# Mutating a minibinder against colicin

The starting design was a minibinder of 64 residues that sat against its target, a colicin from Enterobacteriaceae, mainly through the first two of its three helices. Every structure and every effect of a mutation described here was computed rather than measured.

Target sequence: MGGDAPAGYDQVMDNKGLLIAGASIVAGVVLGRMRFPDLESFEHFGARGAVSGRPFNPDLAGGPIENLTIDGVTINREGIAIVEKHISRFDHDPANDVMISRLKKIANKELLPEKYDLNYYTHECREYQRYCNLGWETGEPNGLDGYELWNNAHTATLEDFKIKDTDLFHPDAKK

Starting binder: VEYKHTSGQAKRMLRAAREVIERNRGKSPAAVLEIIRRGLLSKEEFEDLLPEILEAIEEVYRAQ

Structure prediction before any mutation:
Amino acid sequence: MGGDAPAGYDQVMDNKGLLIAGASIVAGVVLGRMRFPDLESFEHFGARGAVSGRPFNPDLAGGPIENLTIDGVTINREGIAIVEKHISRFDHDPANDVMISRLKKIANKELLPEKYDLNYYTHECREYQRYCNLGWETGEPNGLDGYELWNNAHTATLEDFKIKDTDLFHPDAKK
Amino acid sequence: VEYKHTSGQAKRMLRAAREVIERNRGKSPAAVLEIIRRGLLSKEEFEDLLPEILEAIEEVYRAQ
């Protein structure tokens, strides 16, 4: 049903049949709606992620939180390309280099996947989809608007899979 | 499992915290810390990054 895409990639990218309610928001309108955090602003969108404990705005997360799983996910070159595309928008982080190297070895059958590899892979692919739904296939806004975009999508993606931030990177990447 | 952030995650959070500090420099340091604690970070992230946040507050307020 998802064409030639690998099963794990398809499961992450297209398997829910839910319309992701991306706001049809012109960048200027999005900036006008984003609230810079202060004590008073919490009363309007004071949700916190249950997994992360971090405040976020679920209405600007690129779609509803779903019940997703890493079960049955296979790491492959097509999904790795999505991960690489997604992380290229962020400042360089050596942790991402380690993870990409691991994922490529896993796709080449040179390394067996560990839970952390599946967590990272599925998270970045799903977060990418949330960014796309918000109109950011590439790039990000400057400054706090970019942080808010990341935080909303990232926190919602942690909720999708019920996976903590601390479990997203292989221990070797956190050195 | 290590309970730590990557260097890139920490850098992103600290950059955001600095912008919050700069936009709120008319408030007391305690008020700015509370905005960051409640609005920007988890409890664990705030505790982990507090020394760097305090340093950023000092730098911004000294320049006033």

The binder's Thr6 and the backbone of its Gly8 hydrogen-bonded to target Asp93. Along helix 1, Arg12 lay against target Phe90, Tyr147 and Trp150, Arg15 paired with target Asp91, and Glu19, Val20 and Arg23 gathered around target Leu144. In helix 2, Ile35, Arg38 and Leu40 met target Leu39, Arg48 and Tyr147, respectively. Beyond them, Ser42 rested on target Gly53, and Glu45 formed a salt bridge with target Arg54.

## V20F, R23M, R37Y and L41W

This mutant was predicted to bind far more weakly than the start. In helix 1, Phe20 traded target Leu144 for Asp38, while Met23 kept target Leu144 but lost Phe36. Binder Tyr37 and Trp41 gained backbone hydrogen bonds to target Arg48. The added bulk may have caused the accompanying shift in pose, but no single mutation could be blamed.

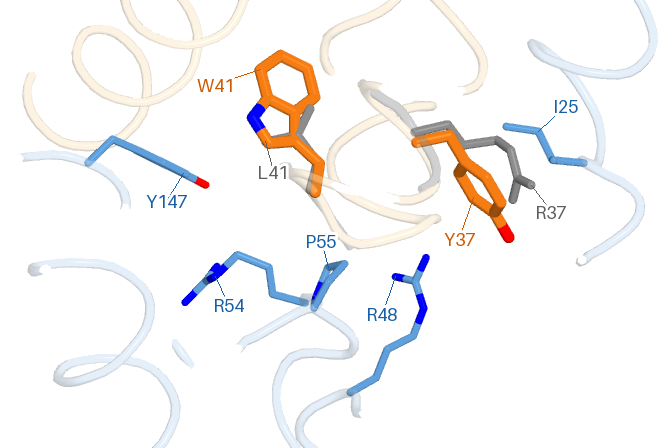
L41W and R37Y near target Arg48, Arg54 and Tyr147, with old side chains gray, new ones orange and target residues blue. The close-ups each come from a single predicted structure, whose polar contacts are dashed; the text follows the consensus of the predictions, so the two can differ.

## E2D, R38Y, L40P and L41M

Together, these mutations reduced predicted binding. In helix 2, Tyr38 exchanged a backbone hydrogen bond to target Arg48 for contact with Pro37, while Pro40 kept target Tyr147 and added Phe45 and Asn151. Binder positions 2 and 41 made little contact before or after. Proline may have strained the helix, though it was never tested alone.

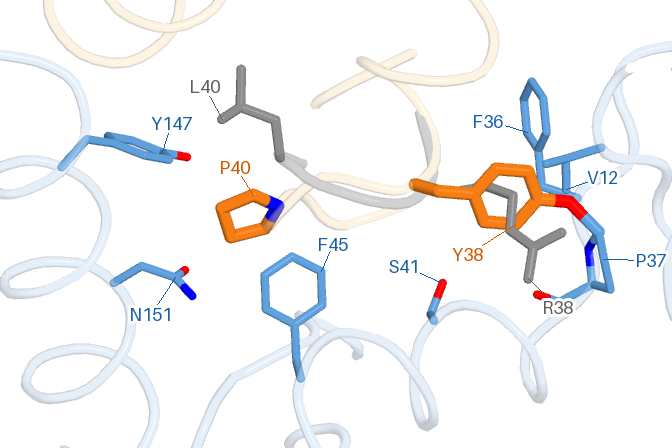
L40P and R38Y with target Pro37, Phe45, Tyr147 and Asn151.

## R38E

Reversing this charge in helix 2 left predicted binding essentially unchanged. Glutamate kept the backbone hydrogen bond to target Arg48 and added a salt bridge to it. An exposed ion pair competes with water, which may explain why it brought no clear benefit.

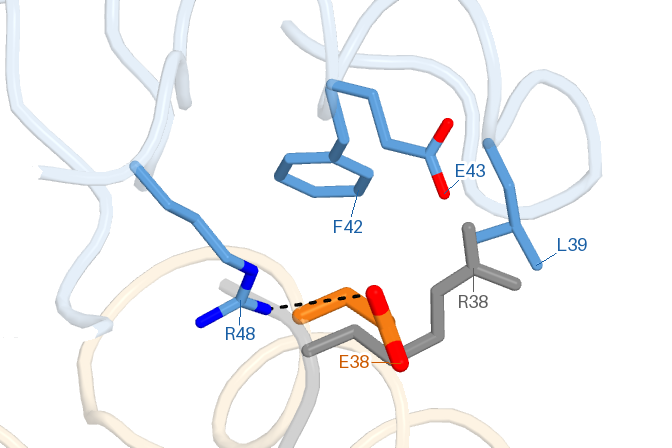
R38E beside target Leu39, Phe42, Glu43 and Arg48.

## E2N

The E2N mutant was predicted to bind about as well as the start. Neither glutamate nor asparagine held a steady target contact from this spot in the N-terminal loop.

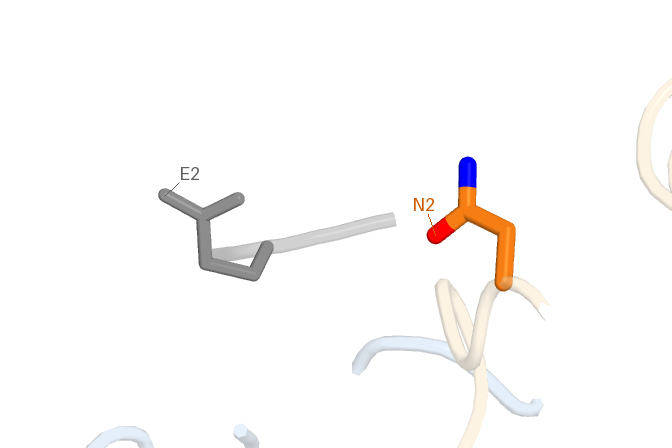
E2N, with no target residue near enough to be shown.

## Y3W

Y3W made no appreciable difference to predicted binding. The loop's tyrosine had only grazed target Thr166, and the larger tryptophan found no lasting partner.

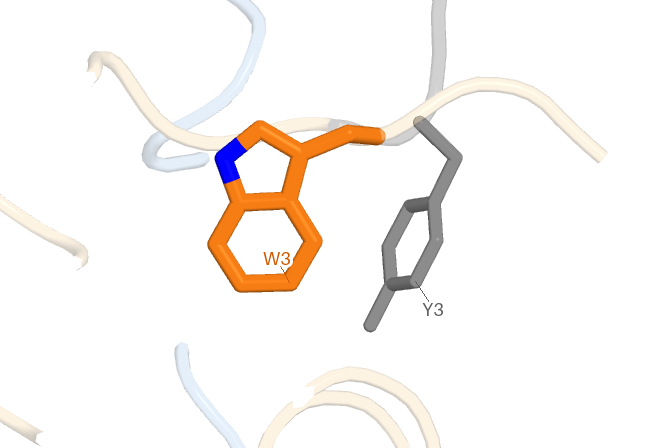
Y3W, with no target residue within drawing distance.

## R23Y

With R23Y in helix 1, predicted binding stayed level. Arginine had leaned on target Phe36 and Leu144, whereas tyrosine merely brushed Phe36 and Pro37, suggesting that the original packing contributed little.

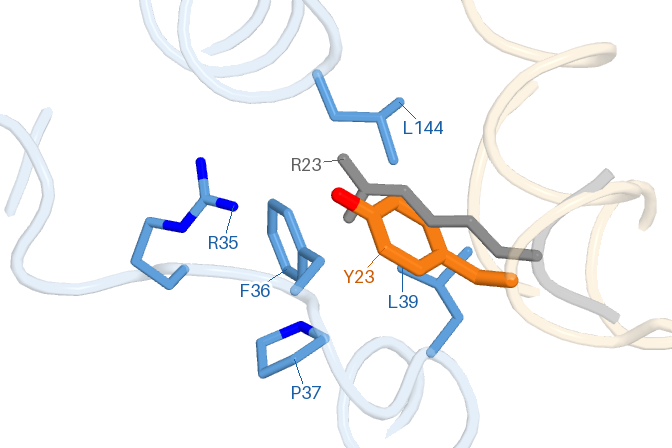
R23Y near target Phe36, Pro37 and Leu144.

## R38H

R38H was predicted to leave binding much as it was, so the start remained the running best. Histidine, like arginine and glutamate, bonded to target Arg48 through the backbone, an interaction that can tolerate quite different side chains.

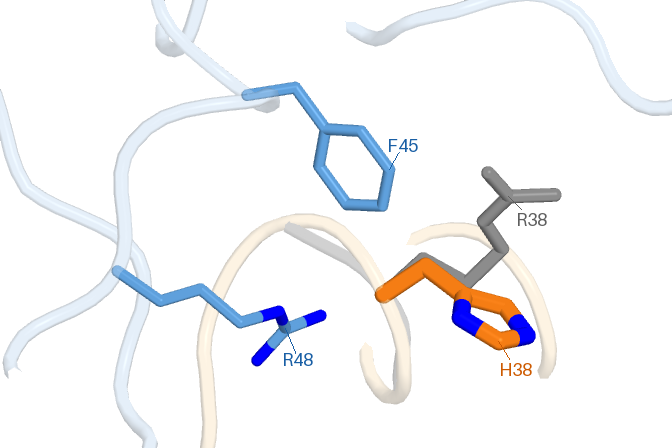
R38H with target Phe45 and Arg48.

## S42T

S42T was predicted to strengthen binding, and this mutant became the running best. In the loop between helices 2 and 3, serine had touched target Gly53, and threonine reached Arg54 as well. As the pose shifted, binder Lys27 paired with target Asp38, Ile35 met target Phe42, and Arg37 gained a backbone hydrogen bond to target Arg48. Threonine's extra methyl branch may have steadied the loop against the target's strands.

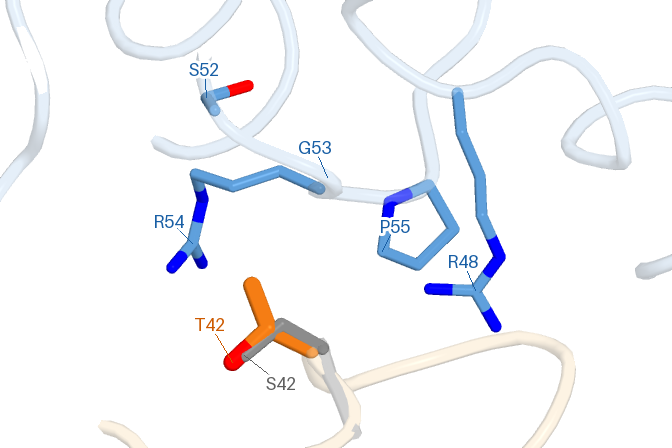
S42T beside target Arg48, Gly53 and Arg54.

## K27R

Added to S42T, K27R left predicted binding about the same and was not kept. The loop's lysine had formed a salt bridge with target Asp38, but arginine only skimmed Phe36 and Pro37. A bridge from binder Arg38 to target Glu43 also disappeared, so neither pair seemed essential.

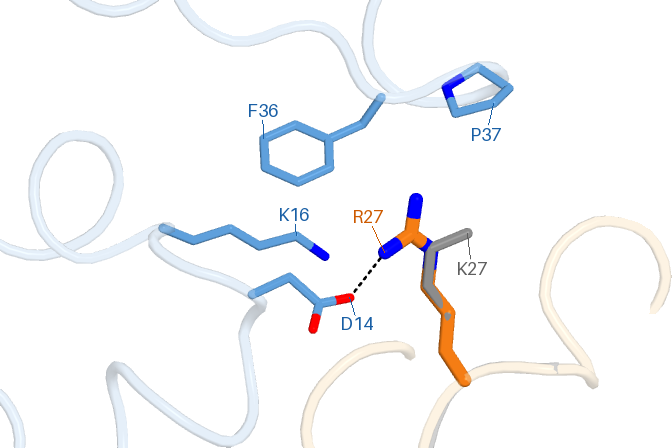
K27R near target Phe36 and Pro37.

## L41F

The L41F mutant was predicted to bind worse than the running best. This loop position kept its backbone hydrogen bond to target Arg48, but the binder moved, separating Lys27 from target Asp38 and Ile35 from target Phe42. The rigid ring perhaps fitted less easily than leucine, which would agree with the earlier combination containing Trp41.

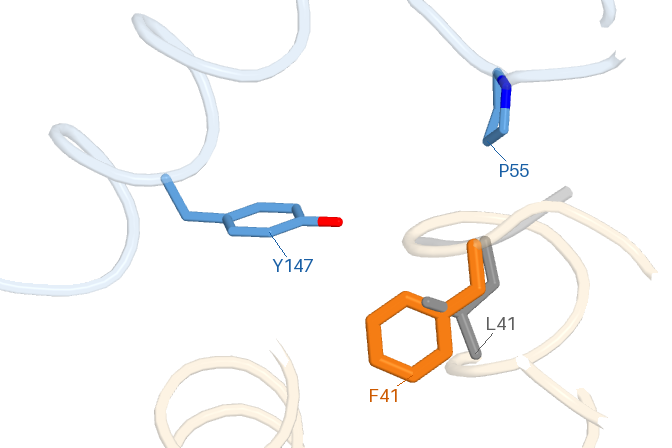
L41F with target Pro55 and Tyr147.

## T42Q

T42Q was predicted to weaken binding. Glutamine retained target Arg54 but lost Gly53. Binder Arg37 and Leu41 gave up their backbone hydrogen bonds to target Arg48, and Lys27 lost its salt bridge. A long, flexible side chain probably supported this loop less well than threonine.

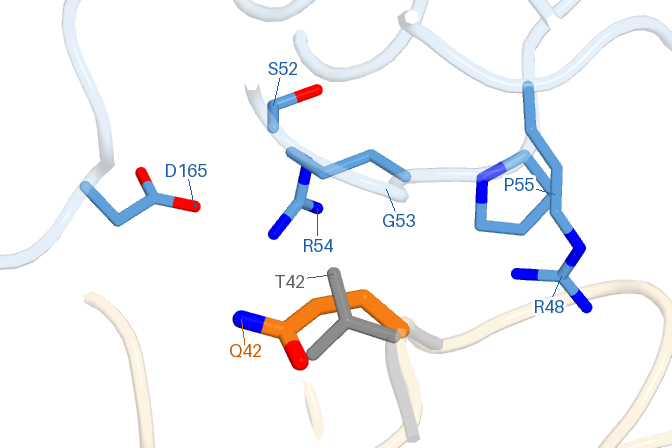
T42Q among target Arg48, Gly53, Arg54 and Asp165.

## S7D, A10V, R18Y and V32A

Predicted binding improved with these four mutations, and all joined S42T in the running best. In helix 1, position 7 remained only marginally in touch with target Asp93. Binder positions 10 and 18, and 32 in helix 2, had no steady target contact before or after. The pose shifted and shed contacts with target Asp38, Phe42 and Glu43. The contacts did not explain the gain, and no mutation could be credited individually.

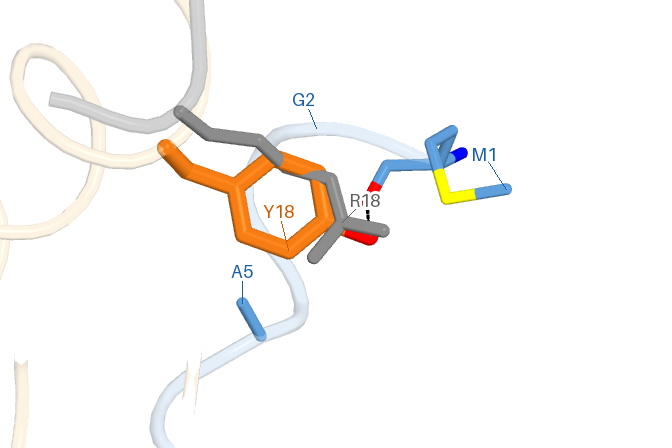
R18Y with target Met1, Gly2 and Ala5.

## T6W, R12M, E22W and G39E

This combination was less likely to bind, by the model, and was set aside. Binder Trp6 kept target Phe169 but lost Ala95 and the hydrogen bond to Asp93. Binder Met12 kept target Tyr147 and Trp150 but lost Phe90. Position 22 stayed clear of the target, and position 39 still touched it only lightly. Losing threonine's hydroxyl was a plausible cost, although the mutations were not separated.

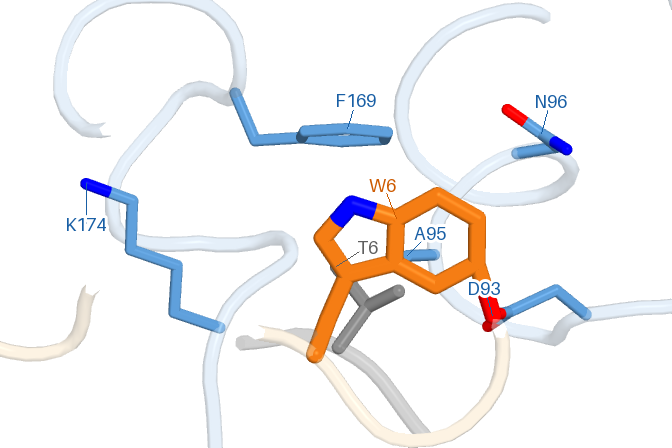
T6W near target Asp93, Ala95 and Phe169.

## Y3R

The Y3R mutant was predicted to bind more tightly and became the running best. By this stage binder Tyr3 lay against target Lys174, and with arginine the two residues formed a hydrogen bond between their backbones. Binder Ala31 also gained target Phe36, while Arg12 left target Phe90. Since arginine and lysine are both positive, the benefit probably came from backbone placement rather than attraction between their side chains.

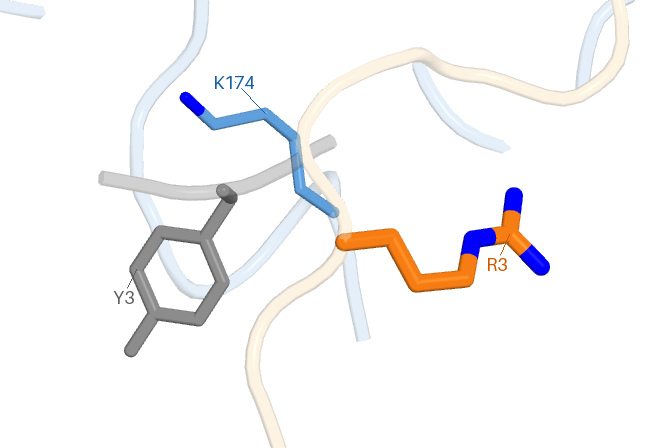
Y3R beside target Lys174.

## T42S

Returning to serine reduced predicted binding, so threonine stayed. Serine touched both target Gly53 and Arg54, where threonine by now touched only Arg54, so contacts alone did not account for the loss. The result again suggested that threonine's branched shape suited the loop.

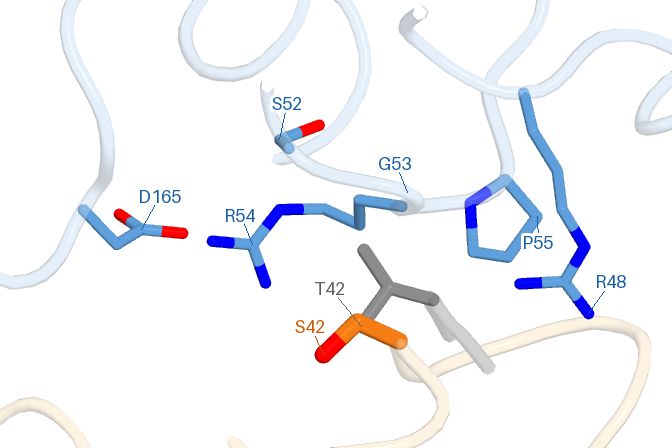
T42S with target Gly53, Arg54 and Pro55.

## G8R

With G8R, the binder was predicted to bind more weakly. Glycine, early in helix 1, had made a backbone hydrogen bond to target Asp93, whereas arginine scarcely reached Phe90, Asp91 and His92. Binder Thr6 also lost target Asp93, Ala95 and Phe169. New salt bridges from binder Arg12 and Arg23 to target Glu140 and Asp145 did not compensate. The close approach apparently left no room for a large side chain.

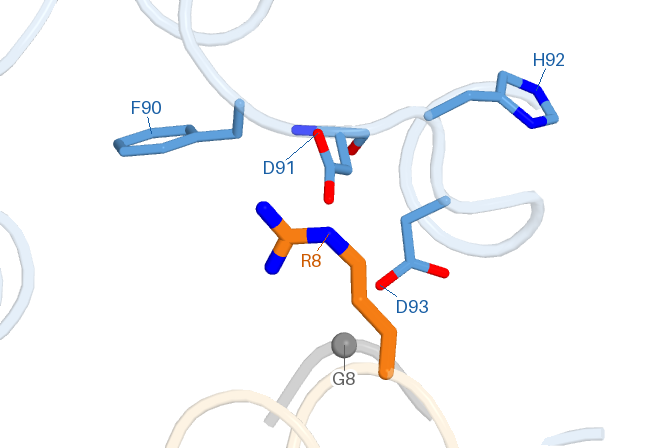
G8R near target Phe90, Asp91, His92 and Asp93.

## K4R

Predicted binding was effectively unchanged by K4R, which was not carried forward. This loop position exchanged a faint contact with target Lys174 for packing against Thr166, and binder Arg38 and Leu54 picked up target Phe45 and Met13, all without evident benefit.

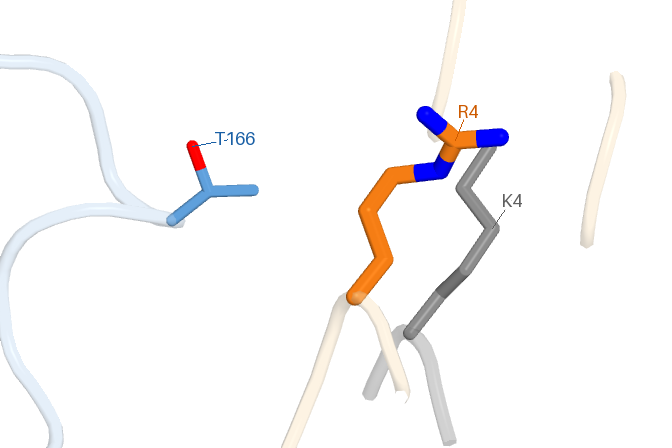
K4R beside target Thr166.

## T6L, A30I, G39Y and Y61M

By the model, this mutant was far less likely to bind. It could not be placed reliably on the target, so its contacts were unknown. Previously, binder Thr6 had bonded to target Asp93, Ala30 had nestled against target Met34 and Phe36, Gly39 had skirted target Phe45 and Pro55, and Tyr61 had lacked a steady partner. Removing the hydroxyl at position 6 while enlarging two small residues may have spoiled the fit.

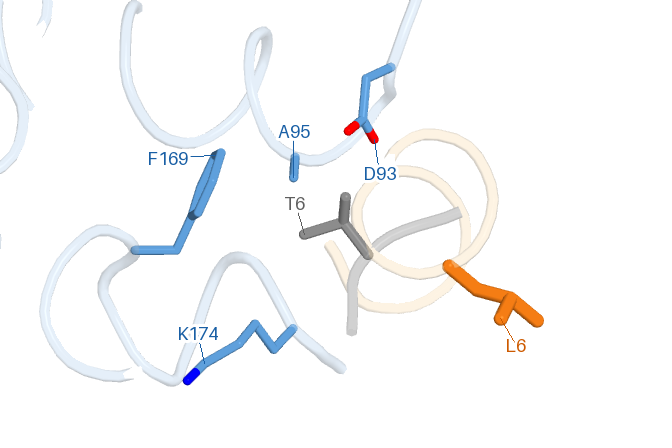
T6L laid onto the earlier design's pose, with target Asp93, Ala95 and Phe169.

## The overall best and what the target favored

The overall best carried Y3R, S7D, A10V, R18Y, V32A and S42T. It was predicted to bind far better than the start, and its interface was modelled with confidence.

Final binder: VERKHTDGQVKRMLRAAYEVIERNRGKSPAAALEIIRRGLLTKEEFEDLLPEILEAIEEVYRAQ

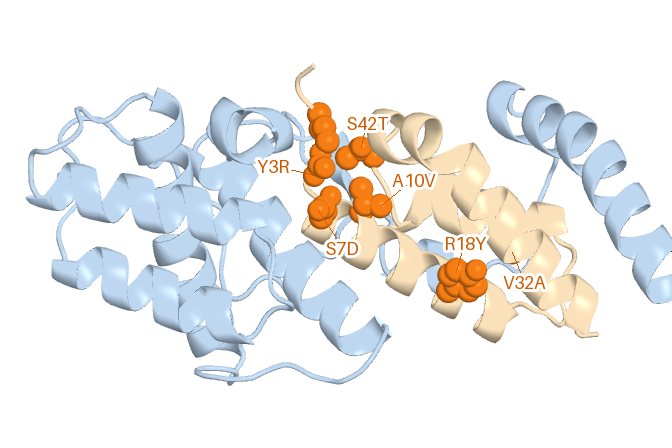
The final complex, with the target pale blue, the binder pale orange and side chains that differ from the start as orange spheres.

At the binder's N-terminus, the predictions favored arginine at position 3, with its backbone bonded to target Lys174, and a small hydroxyl-bearing Thr6 with Gly8 beside target Asp93. Helix 1 covered target Leu144, Tyr147 and Trp150 through Arg12, Ala16, Glu19 and Val20, while Arg15 paired with target Asp91. In helix 2, small Ala30 and Ala31 met target Phe36, and hydrophobic Ile35 and Leu40 met target Leu39 and Tyr147. Most of these helical positions were never varied alone.

The clearest preference lay along the target's strands. There the predictions favored backbone hydrogen bonds from binder positions 37, 38 and 41 to target Arg48, leucine at 41 and compact, branched threonine at 42, with Glu45 paired to target Arg54. They argued against a large side chain at binder position 8, an aromatic ring at 41, serine or glutamine at 42 and, less certainly, bulky hydrophobic residues at 6. Extra salt bridges gave no dependable gain in predicted binding, and a close backbone fit appeared to matter more.